Reshaping a nanobody against a DUF192 domain-containing protein

The surface this nanobody covered on its target, a DUF192 domain-containing protein, comprised a short helical stretch, a neighbouring loop with exposed backbone and aromatic side chains, a small proline-rich loop and the N-terminal tail. CDR3 lay between the helix and the aromatic loop, while CDR1, CDR2 and some framework residues reached the surrounding patches.

Target sequence: MDAPPVLPLPQQLPLTAQWCIKPQLCIALEVAQSAEQQRLGLMQRPPLPPLRGMWFPFKNPRPLRFWMLNTLAPLDMIFVLGKTVVAIQPRVPVCPGLPCPSYGPRQLADGVVELAAGEAERLGIRAGDAVKISTVP

Starting nanobody: EVQLVESGGGLVQPGGSLRLSCAASDYIFRTYFFGWYRQAPGKGREFVAAILFDGRINYADSVKGRFTISRDNSKNTVYLQMNSLRAEDTAVYYCAAHPYHLASDSYWGQGTQVTVSS

Modelled complex:
């Protein structure tokens, strides 16, 4: 039996986007734009601070399923379609090894915002809310 | 495009052995981790075994002690050694390559039939 492949390092992406839920209350977002960035997500990351998240944009609406394999802290998953929150999976627990449950809405989504567990509730984010994500220089 | 190729299935008597192979492209072998699943006729796909990127191995309770998952890095291939086969192991066996986070982007092979019969 050969050794497993070398583990990739946890990724740290620049905070190039924000979601302002109020004019002076903005979530700073790392953006997982490329397929490789989306494949890695928040794996092996310590818990996110408040008002910090990762944004997963997808070009076209699609069935999205996320899981928590190799993830160190529970997360809120906020599923987006057409700049509207369509589902929230709150306080998703970590998964220590396969098999893992996967999470996603029954409907199509074109993006996901992941926050630290409990942040969606704390910030009052609900299904039906507008998602106003903009680029930050 | 075919990204994973299973082989090694066949007909075997109870108590026999088979070794399944799952060949992957270099990129997928190095950047995804692998599992074996199976699906009997009229049933849902069930988990069999996985080898994680950190070397942890998980088995379904029904196969522990009889099946062994392993990898050969020189051939970009994952194996499932199946010993002490039983009639209830009869199924199509699928290899899967999984990403760390976006489960819906897993790759699946086309499957290889394993039949355990007298």
């Amino acid at each position: 039996m050969d050794a497993p492949p070398v583990l990739p390092l946890p990724q740290q992406l620049p905070l190039t986007a924000q979601w302002c839920i109020k004019p002076q209350l903005c979530i700073a977002l790392e953006v997982a734009q490329s397929a490789e960035q989306q494949r890695l997500g928040l794996m092996q990351r310590p818990p996110l601070p408040p008002l910090r998240g990762m944004w997963f944009p997808f070009k076209n609406p699609r069935p999205l399923r996320f899981w928590m394999l190799n993830t160190l802290a529970p997360l809120d998953m906020i599923f987006v379609l057409g700049k509207t929150v369509v589902a929230i999976q709150p306080r998703v627990p970590v998964c220590p090894g396969l098999p893992c449950p996967s999470y996603g809405p029954r409907q199509l989504a074109d993006g996901v915002v992941e926050l630290a567990a409990g942040e969606a509730e704390r910030l009052g984010i609900r299904a039906g809310d507008a998602v106003k994500i903009s680029t930050v220089p | 495009e075919v990204q994973l190729v299973e082989s090694g299935g066949g007909l075997v008597q109870p108590g026999g052995s088979l070794r399944l192979s799952c060949a992957a492209s270099d990129y997928i072998f190095r950047t995804y981790f692998f599992g074996w699943y199976r699906q009997a006729p009229g049933k849902g796909r069930e988990f069999v075994a996985a080898i994680l990127f950190d070397g942890r191995i998980n088995y379904a309770d029904s196969v522990k002690g009889r099946f062994t998952i392993s990898r050969d890095n020189s051939k970009n291939t994952v194996y499932l050694q199946m010993n002490s086969l039983r009639a209830e192991d009869t199924a199509v066996y699928y290899c899967a390559a999984h990403p760390y986070h976006l489960a819906s982007d897993s790759y699946w092979g086309q499957g290889t039939q394993v039949t355990v019969s007298s």

All structures here were modelled, and every effect on binding was a computational judgement of the interface, not a measurement. Numbering runs sequentially along each chain and follows no antibody scheme. Swaps were always in the binder, and each mutant was built on and compared with the template, meaning the best design up to that point.

1. With F to M at position 33 and F to H at position 53, the predicted verdict for binding was improvement. In CDR1, F33 had touched target W67, L69 and L98, whereas the methionine kept only L69, and binder H98 now reached target L98. In CDR2, H53 stayed against target L7 and added P8. A slimmer side chain at 33 may have let its neighbours settle, though either swap could have been responsible. This mutant became the template.

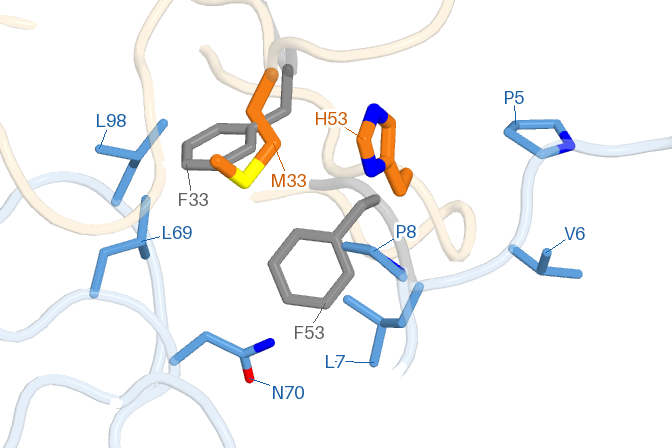
F to H at 53 and F to M at 33 near target L7, P8, L69 and L98, with old side chains gray, new ones orange and target residues blue. The close-ups each come from a single predicted structure, whose polar contacts are dashed; the text follows the consensus of the predictions, so the two can differ.

2. Carrying Y to V at position 27 and A to G at position 103, the binder was predicted to attach far less firmly. The model could not place it reliably, so only the old contacts offered clues. Y27 had hydrogen-bonded to target E36, which a valine side chain cannot do. A103 had paired backbones with target R65 and rested on W67, and glycine might have loosened that part of CDR3.

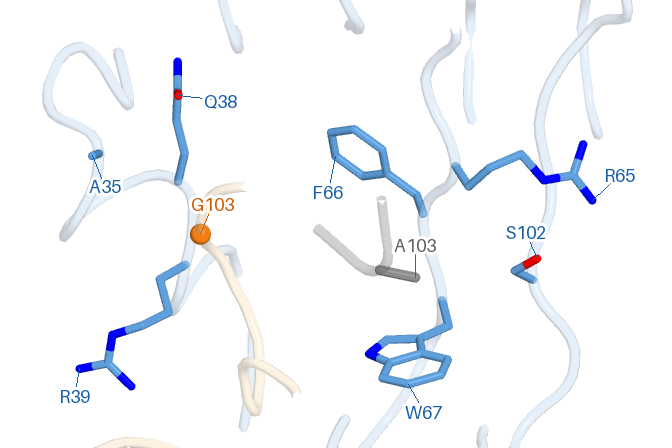
A to G at 103, overlaid on the template's pose, near target R65, F66 and W67.

3. With Y to D at position 27, D to N at position 54 and R to Y at position 56, the binder likely ranked below the template. D27 lost the bond to target E36, whose charge would tend to repel it. N54 touched target L7 as before. Y56 leaned on target G97, giving up the arginine's hydrogen bond to the P96 backbone. Those lost polar contacts were plausible causes.

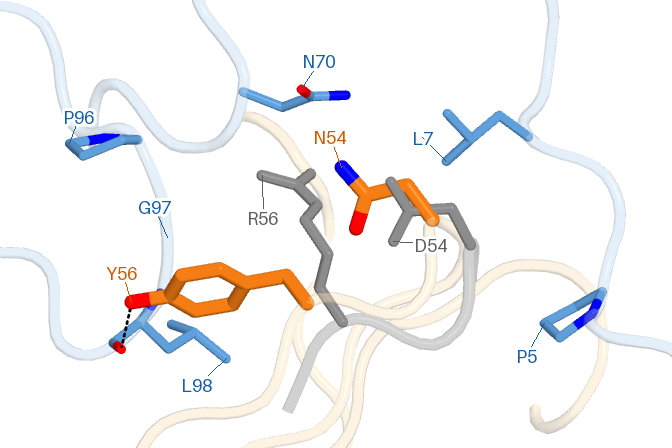
R to Y at 56 and D to N at 54 near target L7, P96 and G97.

4. Y to T at position 100 with A to W at position 103 was predicted to be a large setback. The tyrosine had lain among target P8, L40, M43, L69 and N70. Threonine still hydrogen-bonded to target R39 and W67 but, of that pocket, reached only M43. W103 kept the alanine's contacts and added target S102. An underfilled pocket or a crowded position 103 could have explained the drop.

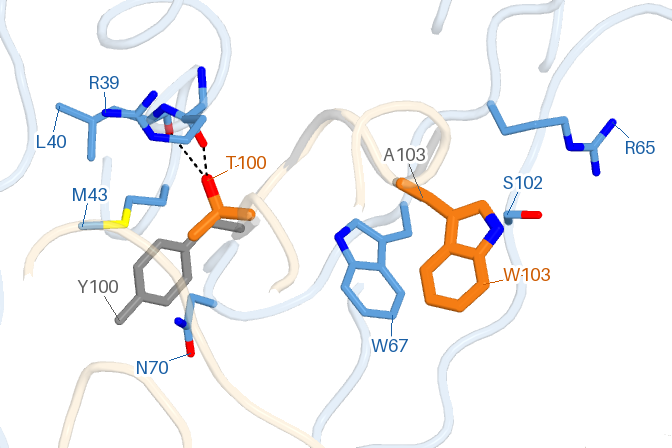
Y to T at 100 and A to W at 103 near target R39, M43, R65 and W67.

5. For the binder carrying T to R at position 31 and H to R at position 101, the computed association was favored over the template. R101 kept the backbone bonds to target W67 and turned the histidine's hydrogen bond with target E114 into a salt bridge, while exchanging contacts with target F56 and F66 for T71. R31 kept its backbone bond to target R39 and now lay against it, despite their like charges. The salt bridge seemed the likelier source of the gain, but was not tested alone. Both swaps were carried forward.

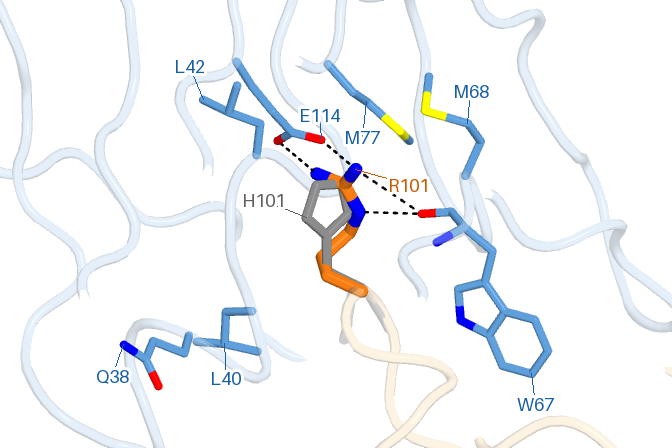
H to R at 101 near target W67, M68, M77 and E114.

6. When Y to T at position 100 and R to V at position 101 were introduced, the predicted verdict was severe impairment. No dependable complex emerged. In the template these neighbours had occupied the pocket around target M43 and bridged to target E114. Short, branched side chains presumably could do neither job.

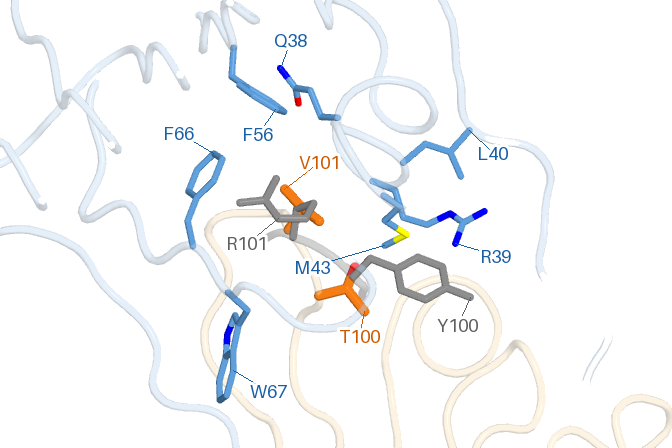
R to V at 101 and Y to T at 100 near target R39, L40, M43 and W67.

7. Carrying N to Q at position 58 and Y to D at position 100, the binder was expected to hold the target much less firmly. Q58 preserved the hydrogen bond to the target L98 backbone and added contact with G97. D100 formed a salt bridge with target R39 and a hydrogen bond with N70, but lost the tyrosine's contacts with P8, L40 and L69. The new polar contacts evidently did not make up for lost packing or for any strain at 58.

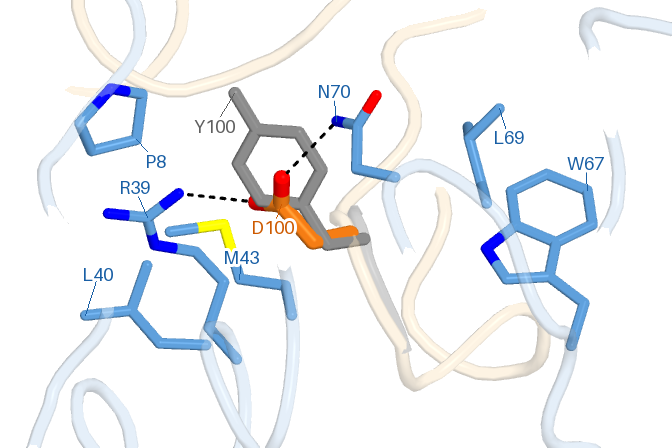
Y to D at 100 near target R39, M43, L69 and N70.

8. With P to Y at position 99 and R to L at position 101, the binder's predicted rank fell far below the template, and its placement was uncertain. P99 had made a backbone hydrogen bond to target W67, and its ring may have helped to shape CDR3. Leucine at 101 offered no partner for the charge on target E114.

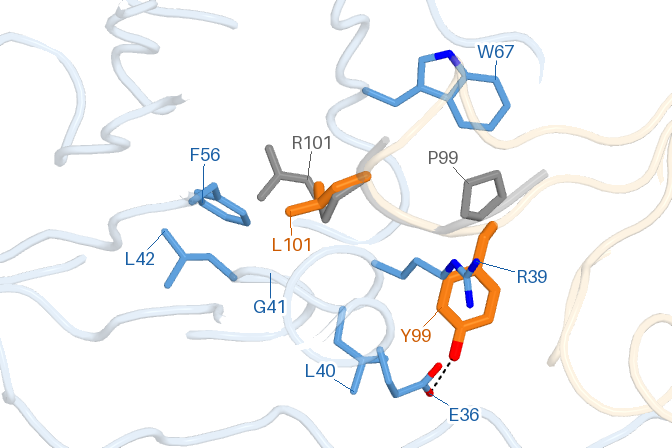
R to L at 101 and P to Y at 99 near target R39, G41 and W67.

9. R to H at position 101 with A to I at position 103 was likely a setback. The histidine recovered its earlier contacts, with a hydrogen bond to target E114 in place of the salt bridge. I103 kept the backbone pairing with target R65 and added F66 and S102, while binder L102 lost target F56. The result fitted a preference for arginine at 101, although bulk at 103 may also have cost something.

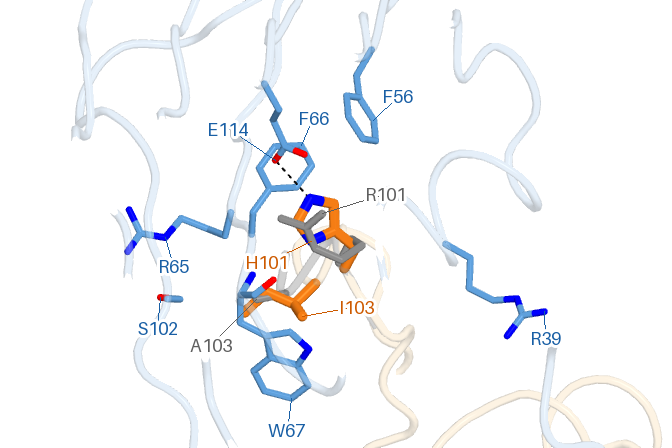
R to H at 101 and A to I at 103 near target R65, F66, W67 and E114.

10. For the binder carrying M to V at position 33, L to M at position 52 and L to I at position 102, association was predicted to be favored over the template. M33 had only grazed target L69 and L98, whereas the compact valine sat against both. Position 52 moved its contact from target L98 to G97. I102 kept target Q38, F58 and F66 but let go of F56. A snugger hydrophobic fit at 33 was one reading, though the swaps were not separated. All three entered the template.

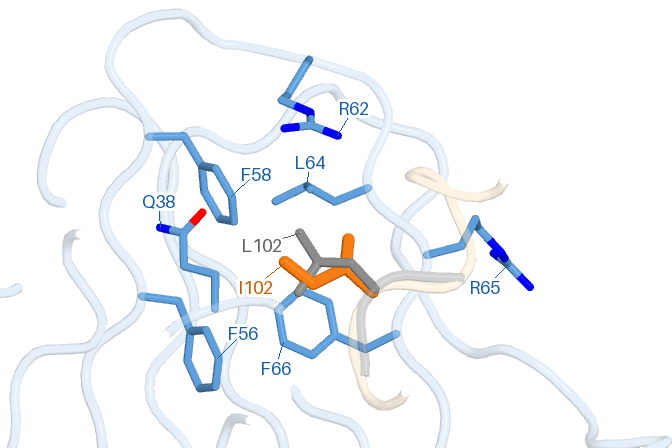
L to I at 102 near target Q38, F56, F58 and F66.

11. With F to T at position 29 and A to G at position 103, the computed verdict was a large impairment. The model found no convincing way to dock this mutant. F29 had touched target A3 in the tail and may also have supported CDR1. Glycine at 103 had accompanied the same result in mutant 2, strengthening the suspicion that the pairing with target R65 needed a less flexible residue.

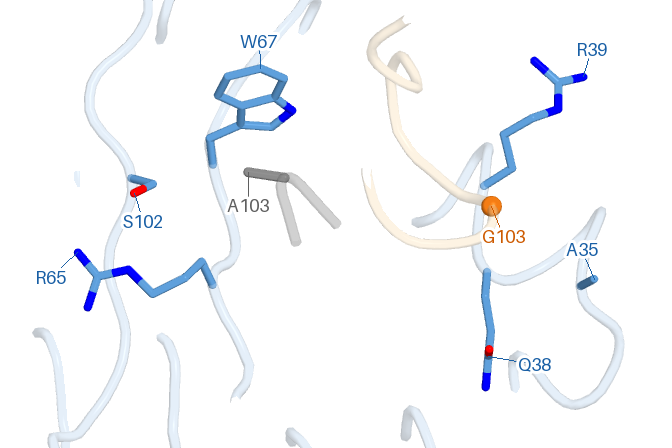
A to G at 103, superimposed on the template's pose, near target Q38, R65 and W67.

12. Carrying Y to S at position 32 and D to N at position 54, the binder was predicted to attach less firmly. Y32 had lain against target R39, a natural pairing of aromatic ring and arginine, and serine made no lasting contact. Position 54 lost only a marginal touch on target L7. Binder R31 gained a salt bridge to target E36, but binder P99 and Y100 lost backbone bonds to target W67 and R39, respectively. The tyrosine may therefore have helped to seat CDR3.

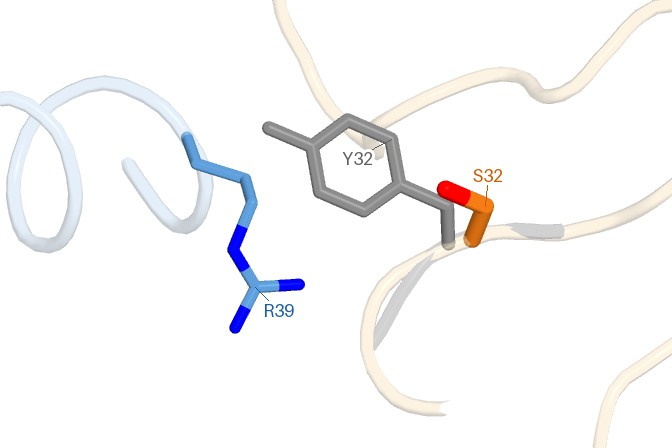
Y to S at 32 beside target R39.

13. With R to D at position 101 and D to Q at position 105, the binder likely ranked far below the template. No trustworthy binding mode was found. The swaps removed the charges behind the salt bridges from binder 101 to target E114 and from binder 105 to target R62. In the old pose, aspartate at 101 would also have faced a like charge.

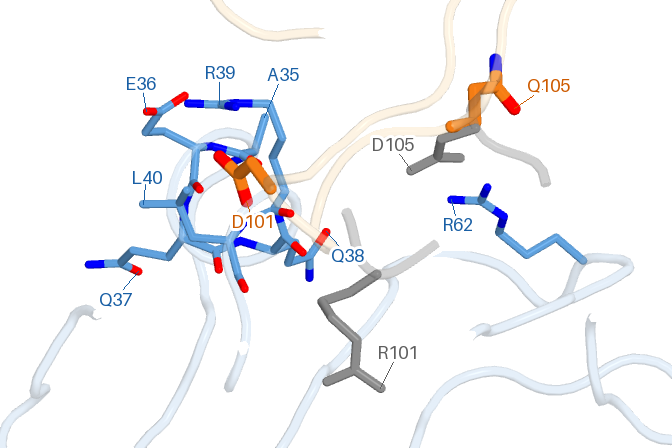
R to D at 101 and D to Q at 105, overlaid on the template's pose, with target Q38, R39 and R62.

14. R to I at position 30, R to Y at position 101 and D to Y at position 105 were together predicted to be a major setback. The complex was again too uncertain to inspect. R30 had held the target's tail at A3, P4 and V6, and the tyrosines could not replace the salt bridges to target E114 and R62. As in the previous mutant, the CDR3 charges were the obvious suspects.

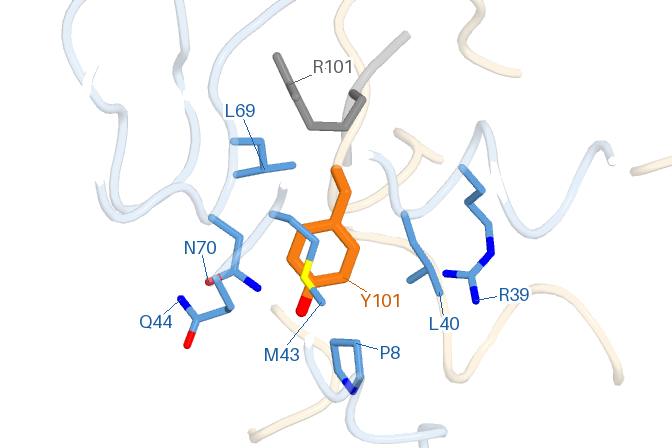
R to Y at 101, laid onto the template's pose, near target R39, L40, M43 and L69.

15. For the binder carrying R to H at position 30, Y to E at position 100 and I to L at position 102, the modelled association was about on par with the template. H30 let go of the target's tail, and L102 regained target F56. E100 lost the packing on target P8 and L40, but formed a salt bridge with R39, a hydrogen bond with N70 and backbone bonds with both R39 and L69. Its extra length may have allowed a fit that aspartate could not achieve, so an aromatic ring did not appear essential at 100. The template was retained.

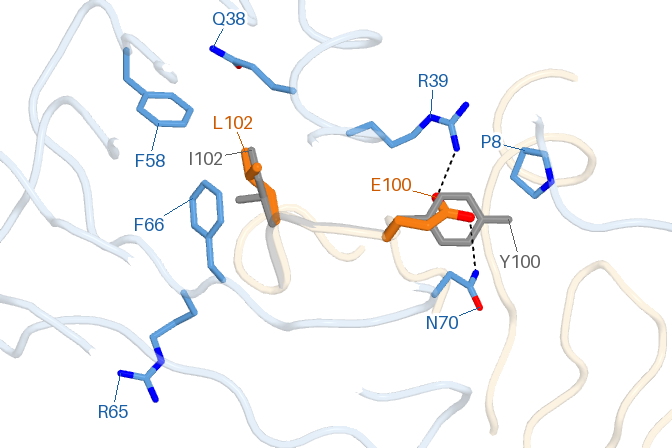
Y to E at 100 and I to L at 102 near target R39, F58, F66 and N70.

16. When Y to T at position 32 and N to V at position 58 were introduced, the predicted verdict was marked impairment. T32 lost target R39, and binder Y100 again lost its backbone bond to that residue. V58 merely brushed target L98, having no side-chain donor to replace the asparagine's bond to its backbone. The damage exceeded that in mutant 12, suggesting that position 58 contributed.

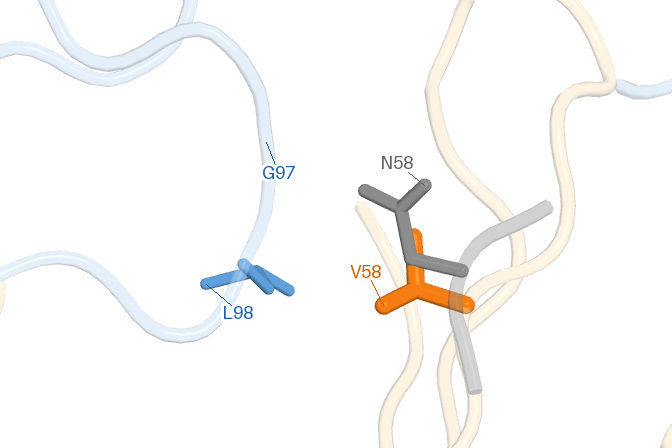
N to V at 58 near target G97 and L98.

17. Carrying F to W at position 29 and V to L at position 33, the binder was expected to attach about as firmly as the template. W29 traded target A3 for a faint contact with P5, and L33 only skimmed target L69, N70 and L98. Binder Y27 lost its bond to target E36, while binder I51, I57 and R71 picked up target M1. The tail seemed able to rearrange at little net cost. Neither swap was kept.

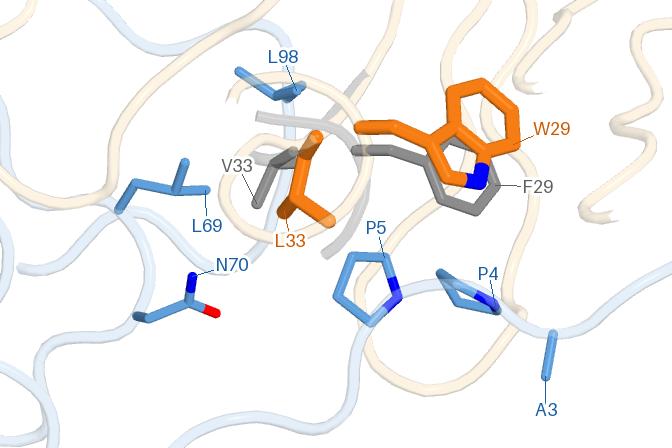
V to L at 33 and F to W at 29 near target A3, P5, L69 and L98.

18. With Y to R at position 27, V to R at position 33 and A to V at position 103, the binder likely ranked below the template. R27 did not engage target E36 despite its complementary charge, and binder R31 formed that salt bridge instead. R33 kept target L69 but lost L98, bringing a charge to a hydrophobic patch. V103 kept the alanine's contacts and added target F66. Any of the three could have contributed.

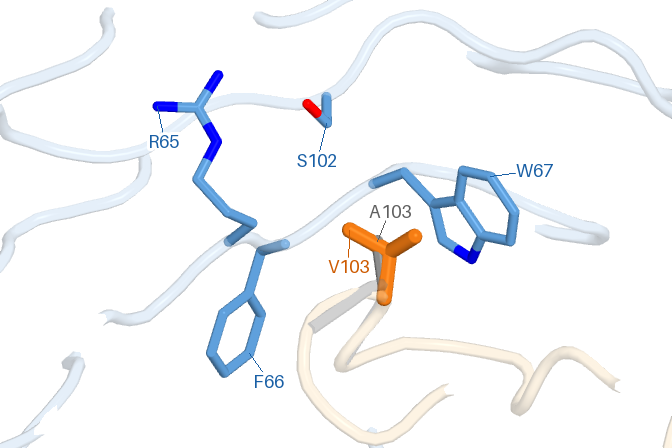
A to V at 103 near target R65, F66, W67 and S102.

The best design overall was mutant 10, which had a confidently modelled interface and was predicted to bind far better than the start. It differed from the starting nanobody in having R31, V33, M52, H53, R101 and I102.

Final sequence: EVQLVESGGGLVQPGGSLRLSCAASDYIFRRYVFGWYRQAPGKGREFVAAIMHDGRINYADSVKGRFTISRDNSKNTVYLQMNSLRAEDTAVYYCAAHPYRIASDSYWGQGTQVTVSS

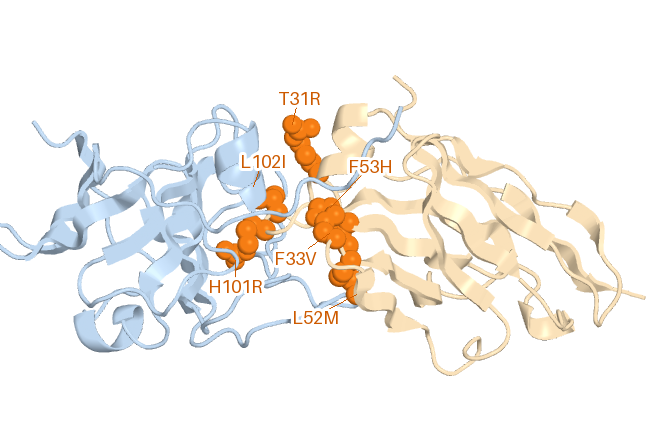
The final complex, with the target pale blue, the binder pale orange and side chains that differ from the start shown as orange spheres.

The predictions favored a binder whose CDR3, from 99 to 104, hydrogen-bonded along target R39, R65 and W67. Within it, they preferred arginine at 101 facing target E114. Histidine was workable there, but every mutant with valine, leucine, aspartate or tyrosine lost a credible pose. Position 100 suited tyrosine packed around target M43, or glutamate bridging to target R39, while the shorter threonine and aspartate fared badly. Position 102 took isoleucine or leucine against target F58 and F66. Alanine was the safest choice at 103, since neither glycine nor a bulkier residue ever appeared in an improved mutant. P99 and the bridge from D105 to target R62 looked worth keeping, although both were changed only alongside 101.

Outside CDR3, the predictions favored tyrosine at 32 against target R39, a modest hydrophobic side chain at 33 on target L69 and L98, and R56 and N58 bonding to the backbone of target P96 and L98. Tyrosine at 27 beside target E36 was never bettered, though its hydrogen bond seemed dispensable, as did individual contacts with the target's tail. Because swaps always came in groups, these preferences remained inferences. The changes most clearly to avoid were shrinking binder 32, putting glycine at 103 and leaving target E114 without a suitable partner at 101.